Minibinder mutants against the 3-oxoacyl-[acyl-carrier-protein] reductase MabA

Target, MabA from Mycobacteriales: MLDLTADPIPDWLGSDVDICVAVAGVVDTYAPAHSMSAEKWSRDIDVNLTGAFRVIQACLSGMRERGFGRIVAISSVAGRNGALGKVAYAASKAGLHGIIRTIAMENCSLGITANSVLPGVIATPKAMTLPAADQERICAALPSGRFGRPEEVADLVAFLVSDRAGYITAQDISIDGGMELNTLFVGPIRLQDKVTPSTGASEGHMPCPSTSVTDH

Starting 94-residue binder: RRRRVLDPAASAPLVFDFSDPDDREEDFELETRDGRVFDVRAYLSDDAVYVILETPSGRRAVLFGPADGGAVVSVDGAALLALLEALDDDDDDD

Here is the predicted structure of the unmutated complex.
Amino acid sequence: MLDLTADPIPDWLGSDVDICVAVAGVVDTYAPAHSMSAEKWSRDIDVNLTGAFRVIQACLSGMRERGFGRIVAISSVAGRNGALGKVAYAASKAGLHGIIRTIAMENCSLGITANSVLPGVIATPKAMTLPAADQERICAALPSGRFGRPEEVADLVAFLVSDRAGYITAQDISIDGGMELNTLFVGPIRLQDKVTPSTGASEGHMPCPSTSVTDH
Amino acid sequence: RRRRVLDPAASAPLVFDFSDPDDREEDFELETRDGRVFDVRAYLSDDAVYVILETPSGRRAVLFGPADGGAVVSVDGAALLALLEALDDDDDDD
């Protein structure tokens, strides 16, 4: 467990900050829940959840004094829906939603908003290192038929932290192209001749059906 | 003091190199394509990186996230661009 007194937040961080954005944590730890080590579990919780809270907390006193603040936590749809092999990551992201809602309710009368942004599958540089066949398979499973762009997430965050977003608080806002509701293999609009997979000699890992709309 | 230019395409991350254990801060000016200049300070503390932006109007923003054990840390350019645009959006005052 992270000791809140062991890793001090720099004094200059909290006193003058108007906008605090907690960016999505890095999680490359894959393990089934039954075999996830206590060390891997604790690392994700300490960094992604406890660490995020400590920094947000350091910003709050100044925001309360000045009567203005914007807090956004970059969570994940995994925090609402889970993700295979990522039990600690999913727990840390779900925990952020409770932290953000609580902070929002305690501070909304003071000109402070706090929201969680829940991205789906985003075309980050790391995601683009996947083999093309894997990228195509993922796109075929998404209702939008494509990855979200990092700029799309950034535009939402930019609005949420602007002066114009003062009435939006305590929200968990998905930006996932409808992914969370696509639990029944709906995917993008399907051409009927491509619904049934080929036999065991499949050559047909086709590009996403809308290649012209996947042009980034 | 160094000045770095944000890639107009916003495709390249901003990279911080904290490999020297005695040099855990970077302080520089960041220029956007339209010529605006921001003060940037980045700080590595244990497993976290903090990137702090200050506008000419004095508004400050912090972007932070885990450093994932590495001394070379890459910050998503789209997130940085979002903060720069939010910090400069004062046209509602006009």
């Amino acid at each position: 467990m992270l000791d809140l007194t062991a890793d001090p937040i720099p004094d200059w961080l909290g006193s003058d900050v108007d906008i605090c954005v907690a960016v999505a944590g890095v999680v490359d730890t894959y393990a089934p829940a039954h075999s996830m080590s206590a060390e891997k579990w604790s690392r994700d919780i300490d960094v992604n959840l406890t660490g995020a809270f400590r920094v947000i907390q350091a910003c709050l006193s100044g925001m309360r004094e000045r009567g203005f603040g914007r807090i956004v936590a970059i969570s994940s749809v995994a925090g609402r829906n889970g993700a295979l092999g990522k039990v600690a990551y999913a727990a840390s992201k779900a925990g952020l939603h409770g932290i953000i809602r609580t902070i929002a309710m305690e501070n909304c009368s003071l000109g402070i908003t706090a929201n969680s942004v829940l991205p789906g599958v985003i075309a980050t540089p790391k995601a683009m290192t996947l083999p093309a066949a894997d990228q195509e398979r993922i796109c075929a499973a998404l209702p939008s038929g494509r990855f979200g762009r990092p700029e799309e997430v950034a535009d939402l965050v930019a609005f949420l932290v602007s002066d114009r977003a003062g009435y939006i608080t305590a929200q968990d806002i998905s930006i996932d192209g409808g992914m969370e509701l696509n639990t029944l293999f709906v995917g993008p609009i399907r051409l009927q001749d491509k619904v049934t997979p080929s036999t065991g000699a499949s050559e047909g890992h086709m590009p996403c059906p809308s290649t012209s709309v996947t042009d980034h | 003091r160094r000045r770095r230019v944000l890639d107009p395409a916003a495709s390249a991350p901003l990279v911080f190199d904290f490999s020297d254990p005695d040099d855990r801060e970077e302080d520089f000016e960041l220029e956007t394509r339209d010529g605006r200049v921001f003060d940037v300070r980045a700080y590595l503390s244990d497993d976290a990186v903090y990137v702090i932006l200050e506008t000419p109007s004095g508004r400050r923003a912090v972007l932070f996230g885990p450093a994932d054990g590495g001394a070379v840390v890459s910050v998503d350019g789209a997130a940085l661009l979002a903060l720069l645009e939010a910090l400069d959006d004062d046209d509602d005052d006009d």

The site centred on the target strand from Ile19 to Val23, which paired backbone to backbone with binder residues 60 to 64. On one side, the binder's sheet met target Trp12, Leu13 and Val55. On the other, its helix lay along target Pro150, Ala154 and Ala158. Nothing was measured in the lab, and all structures and binding effects here are computed predictions. Each mutant was built on, and compared with, the best design so far.

The first mutant combined Tyr50→Asn with Ala86→Tyr. Tyr50 had rested against target Leu13 and Val55, and Ala86 against target Ala158. It was predicted to bind worse, and the model could not place it reliably. Lost hydrophobic cover at 50 or crowding at 86 could have been responsible.

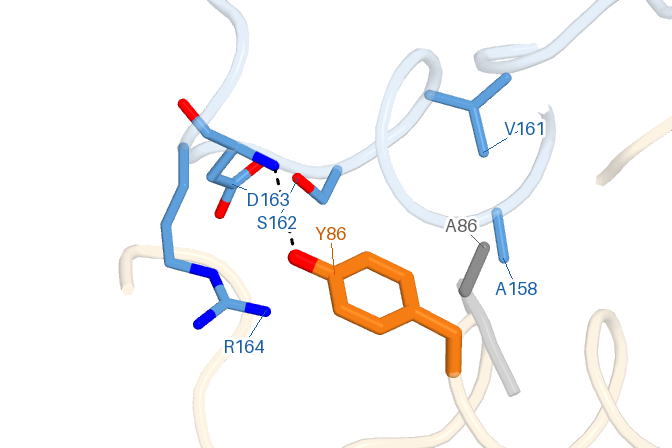
Ala86→Tyr near target Ala158, Val161 and Asp163, with the old side chain gray, the new one orange and target residues blue. Only one of the repeated predictions is pictured each time, with dashes for its possible hydrogen bonds; the text counts only contacts that most of the models share.

Next came Ala61→Leu, Asp68→Glu, Ala79→Gly and Asp89→Leu. Ala61 had touched target Ile19, Ala79 had grazed target Ala154, and neither aspartate had a steady partner. Together the mutations were predicted to be harmless, but they were not kept. Leu61 still met Ile19 and the others made fleeting contact at most, so the interface changed little, although binder Arg60 lost its salt bridge to target Asp16.

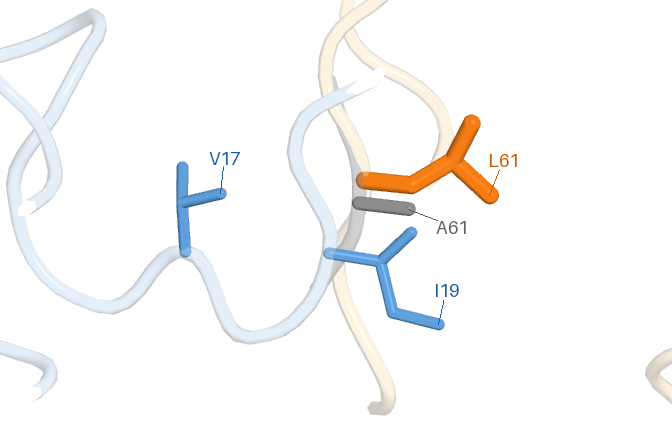
Ala61→Leu beside target Val17 and Ile19.

Glu85→Asn and Asp92→Glu altered two residues with no lasting hold on the target. Predicted binding stayed about the same, and the pair was dropped. Both positions remained out of contact, and a new hydrogen bond from binder Asp90 to the backbone of target Asp163 brought no evident benefit.

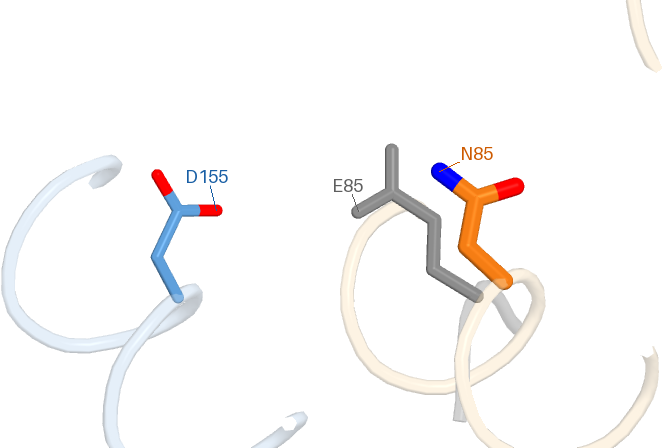
Glu85→Asn with target Asp155.

Another mutant carried Ile52→Val, Arg59→Met, Val62→Phe and Asp68→Phe. Ile52 had touched target Trp12 and Leu13, and Val62 target Leu13, Val17 and Cys20. Arg59 had lain against target Asp18 and Phe68 and formed a salt bridge with target Asp163, while Asp68 had no steady partner. This mutant was predicted to bind far worse and had no dependable placement. The lost salt bridge and the bulk at 62 were plausible causes, but neither was isolated.

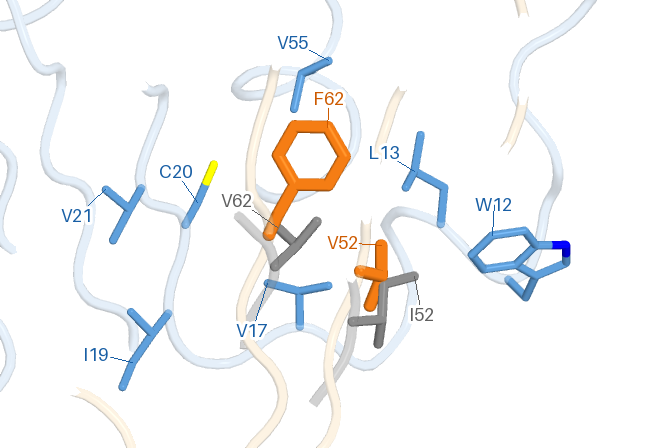
Val62→Phe and Ile52→Val among target Trp12, Leu13, Val17 and Val55.

Arg60→Lys changed a residue that formed a salt bridge with target Asp16 and backbone hydrogen bonds with target Asp18 and Ile19. The swap was predicted to be harmless and was not adopted. Lysine lost the salt bridge but kept the backbone bonds and touched Asp16 and Val17, suggesting that this charge pair contributed little.

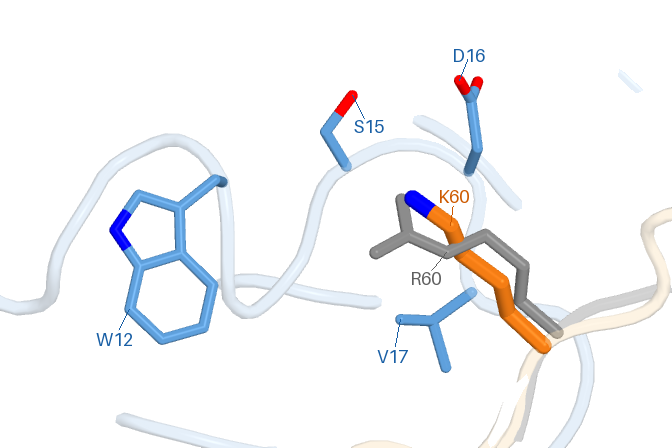
Arg60→Lys near target Ser15, Asp16 and Val17.

Ala86→Val enlarged the helix residue facing target Ala158. It made no real difference to predicted binding, so alanine stayed. Valine reached target Val161 as well as Ala158. There seemed to be room for a slightly larger side chain, but little reward for it.

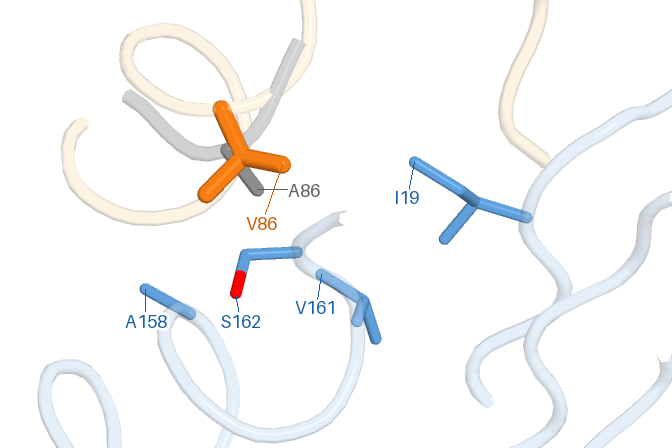
Ala86→Val facing target Ala158 and Val161.

Val62→Leu lengthened a side chain in the paired strand that had touched target Leu13, Val17 and Cys20. The mutant was predicted to bind better and became the best design so far. Leucine kept Leu13, Val17 and the backbone bonds to target Ile19 and Val21, but lost Cys20. It may have fitted the hydrophobic hollow more snugly, though the contacts alone did not explain the gain.

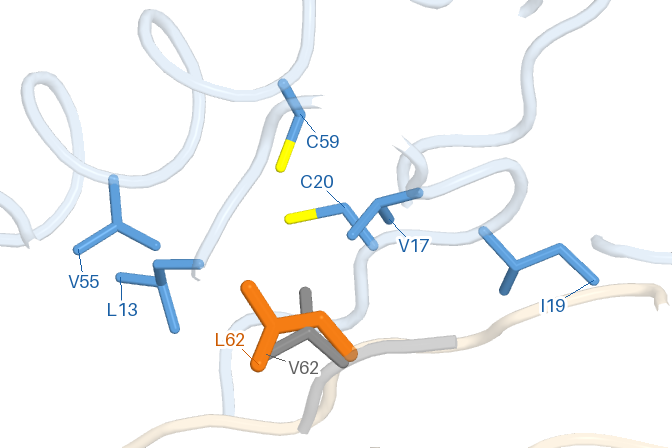
Val62→Leu among target Leu13, Val17, Cys20 and Val55.

Leu62→Asn put a polar group of similar size where leucine had met target Leu13 and Val17. This was predicted to be very harmful, and leucine was retained. Asparagine kept its strand pairing and hydrogen bonded to the backbone of Leu13, while binder Arg60 lost its backbone bond to target Asp18. One new hydrogen bond probably could not repay the cost of burying an amide among nonpolar side chains.

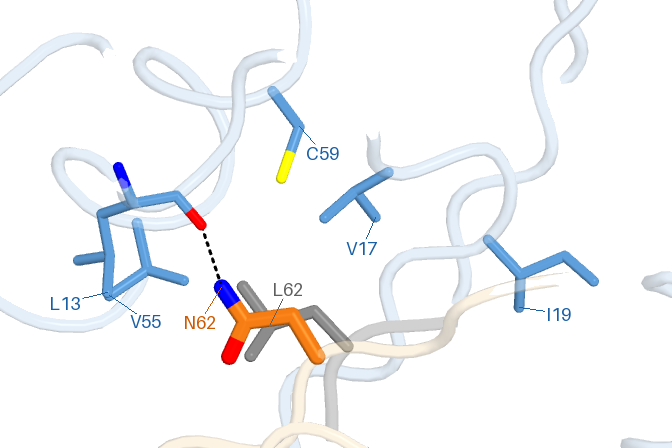
Leu62→Asn among target Leu13, Val17 and Val55.

Asp47→Lys, Tyr50→His, Leu62→Phe and Ala82→Asn were made together. Asp47 had no steady partner, Tyr50 had covered target Leu4, Leu13 and Val55, Leu62 had met target Leu13 and Val17, and Ala82 had faced target Ala154. The set was predicted to bind worse and was discarded. Lys47 reached target Val47, Phe62 added target Val55, and Asn82 traded Ala154 for a hydrogen bond to target Asp155. His50 held only Leu4. Lost nonpolar contact at 50 and 82 may have outweighed the additions.

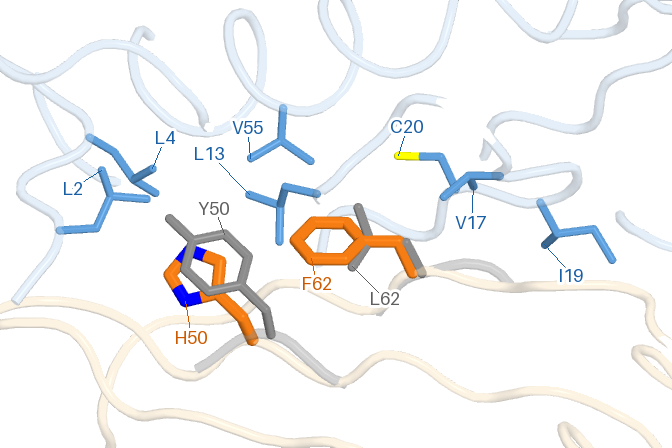
Leu62→Phe and Tyr50→His near target Leu4, Leu13, Val17 and Val55.

Ser11→Tyr placed a ring at a loop position that had made no steady contact. The prediction was essentially unchanged, and the mutant was set aside. Tyrosine only brushed target Ala123, Pro125 and Met128, probably too lightly to matter.

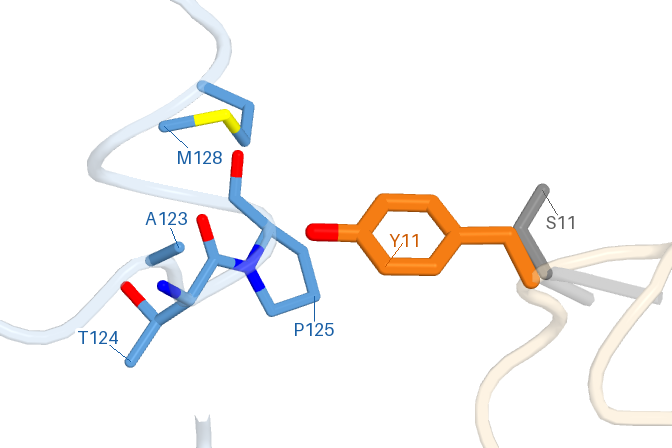
Ser11→Tyr near target Ala123, Pro125 and Met128, with the old binder overlaid on the new pose.

Ser11→Tyr was then paired with Phe64→Arg. Ser11 still lacked a partner, whereas Phe64 had lain against target Cys20, Val21, Ala22, Ala52, Val55 and Ile56. The pair was predicted to be helpful, and both mutations were carried forward. The binder shifted, bringing Tyr11 against target Glu151 and binder Glu25 and Arg41 against target Trp12. Arg64 kept the strand pairing, ran along target Gly51, Ala52 and Val55, and hydrogen bonded to the backbone of target Val47. Since Tyr11 alone had been neutral, arginine likely made the difference, perhaps because its long stem preserved nonpolar contact while its tip found a polar partner. The two may also have acted together.

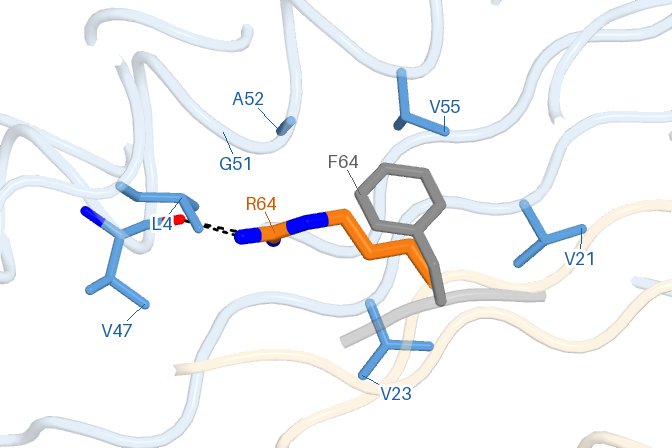
Phe64→Arg near target Val47, Gly51, Ala52 and Val55.

Arg41→Tyr, Tyr50→Ile, Ile52→Met and Arg59→Leu all fell in the binder's sheet. On the target, Arg41 had touched Trp12, Tyr50 Leu13 and Val55, and Ile52 Trp12 and Leu13. Arg59 had met target Asp18 and Phe68 and held the salt bridge to Asp163. Predicted binding was far worse, with no trustworthy pose to inspect. As in earlier setbacks, Tyr50 and Arg59 were among the residues replaced, which hinted at their value without proving it.

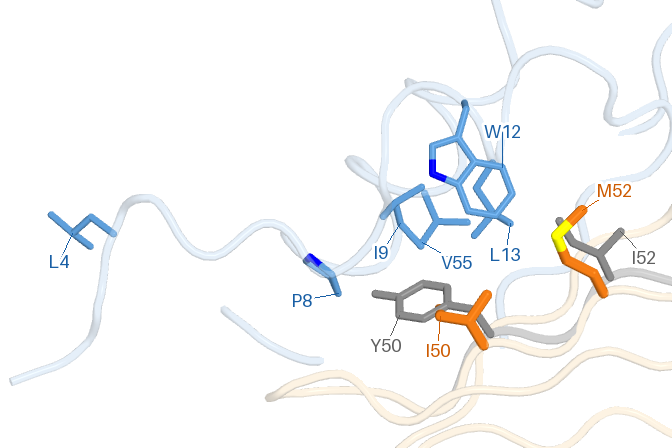
Tyr50→Ile and Ile52→Met near target Trp12, Leu13 and Val55.

Thr55→Ala and Ala79→Leu changed a strand residue and a helix residue, neither in steady contact at this stage. The mutant was predicted to bind better and took over as the best design so far. Ala55 stayed clear of the target, while Leu79 reached target Ala154 and Val157, and binder Ala78 gained target Glu151. Filling a nonpolar gap between the helices was the likeliest reason, although Leu79 was not tried alone.

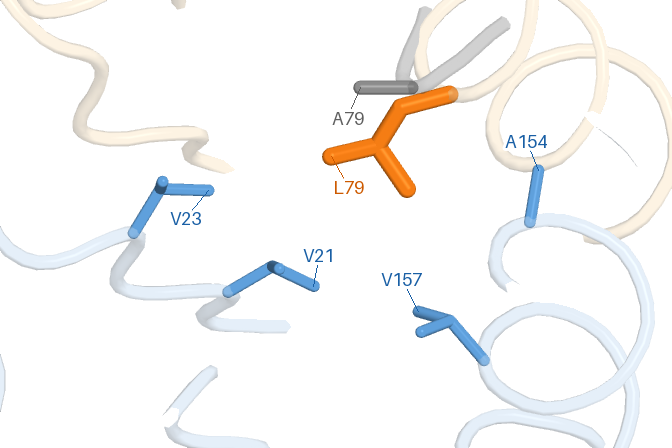
Ala79→Leu near target Val21, Val23, Ala154 and Val157.

Ala61→Tyr and Leu83→Trp introduced aromatic rings where the old residues had touched target Ile19 and Val21, respectively. The combination was predicted to be harmful and was not kept. Tyr61 stayed on Ile19, and Trp83 met target Ala154 and Val157 instead of Val21. Binder Leu79 lost Val157, and binder Ala78 lost target Pro150 and Glu151, suggesting that the added bulk displaced the helix.

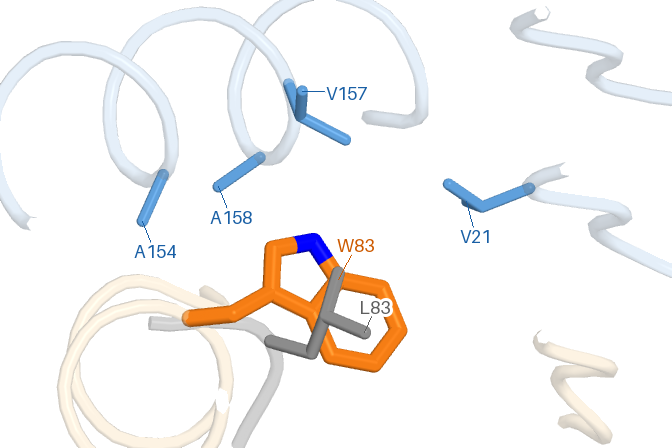
Leu83→Trp near target Val21, Ala154 and Val157, with the old binder overlaid on the new pose.

Asp46→Pro, Ile52→Val, Gly65→Gln and Leu84→Val formed another mutant. Asp46 had made a backbone hydrogen bond to target Asp7, which held their negative charges close. Ile52 had touched target Trp12 and Leu13, Gly65 had grazed target Val23, and Leu84 had no steady partner. The mutant was predicted to bind better, and all four mutations were kept. Pro46 only skimmed Asp7, Val52 retained just Trp12, and contacts at 65 and 84 were unchanged. Elsewhere, binder Pro66 gained target Val47, and Leu79 gained target Ile74. Relief of charge repulsion may have helped, though binder Asp47 also sat near Asp7 in this design, and no single mutation could be credited.

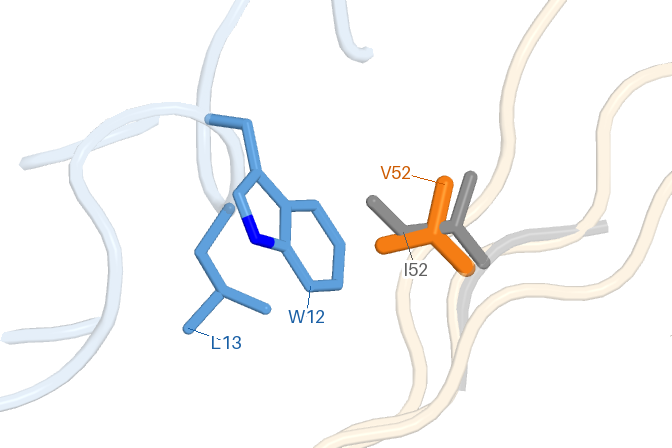
Ile52→Val beside target Trp12 and Leu13.

That mutant was the best overall, with a confidently modelled interface, and was predicted to bind far better than the start. It carried Tyr11, Pro46, Val52, Ala55, Leu62, Arg64, Gln65, Leu79 and Val84.

Final binder: RRRRVLDPAAYAPLVFDFSDPDDREEDFELETRDGRVFDVRAYLSPDAVYVVLEAPSGRRALLRQPADGGAVVSVDGALLLALVEALDDDDDDD

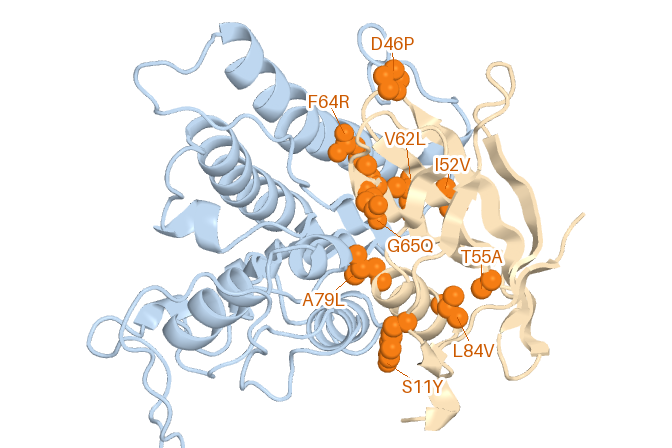
The final complex, with the target pale blue, the binder pale orange and side chains that differ from the start as orange spheres.

Overall, the predictions favored a binder strand at 60 to 64 paired with the target's strand, with hydrophobic contact on both sides. The clearest preference was for leucine at binder position 62, against target Leu13 and Val17. Arginine at 64, alongside Tyr11, suited the target helix from Val47 to Val55. On the binder's helix, they favored leucine at 79, reaching target Ala154 and Val157, with small nonpolar residues retained at 82 and 86. Binder Tyr50 over target Leu13 and Val55, and binder Arg59 beside target Asp163, looked worth preserving, though they were only ever replaced in combination. Lysine at 60 and valine at 86 were tolerated. The predictions argued most clearly against a polar residue at 62, and more tentatively against large rings at 61 and 83 together or an acid at 46 beside target Asp7.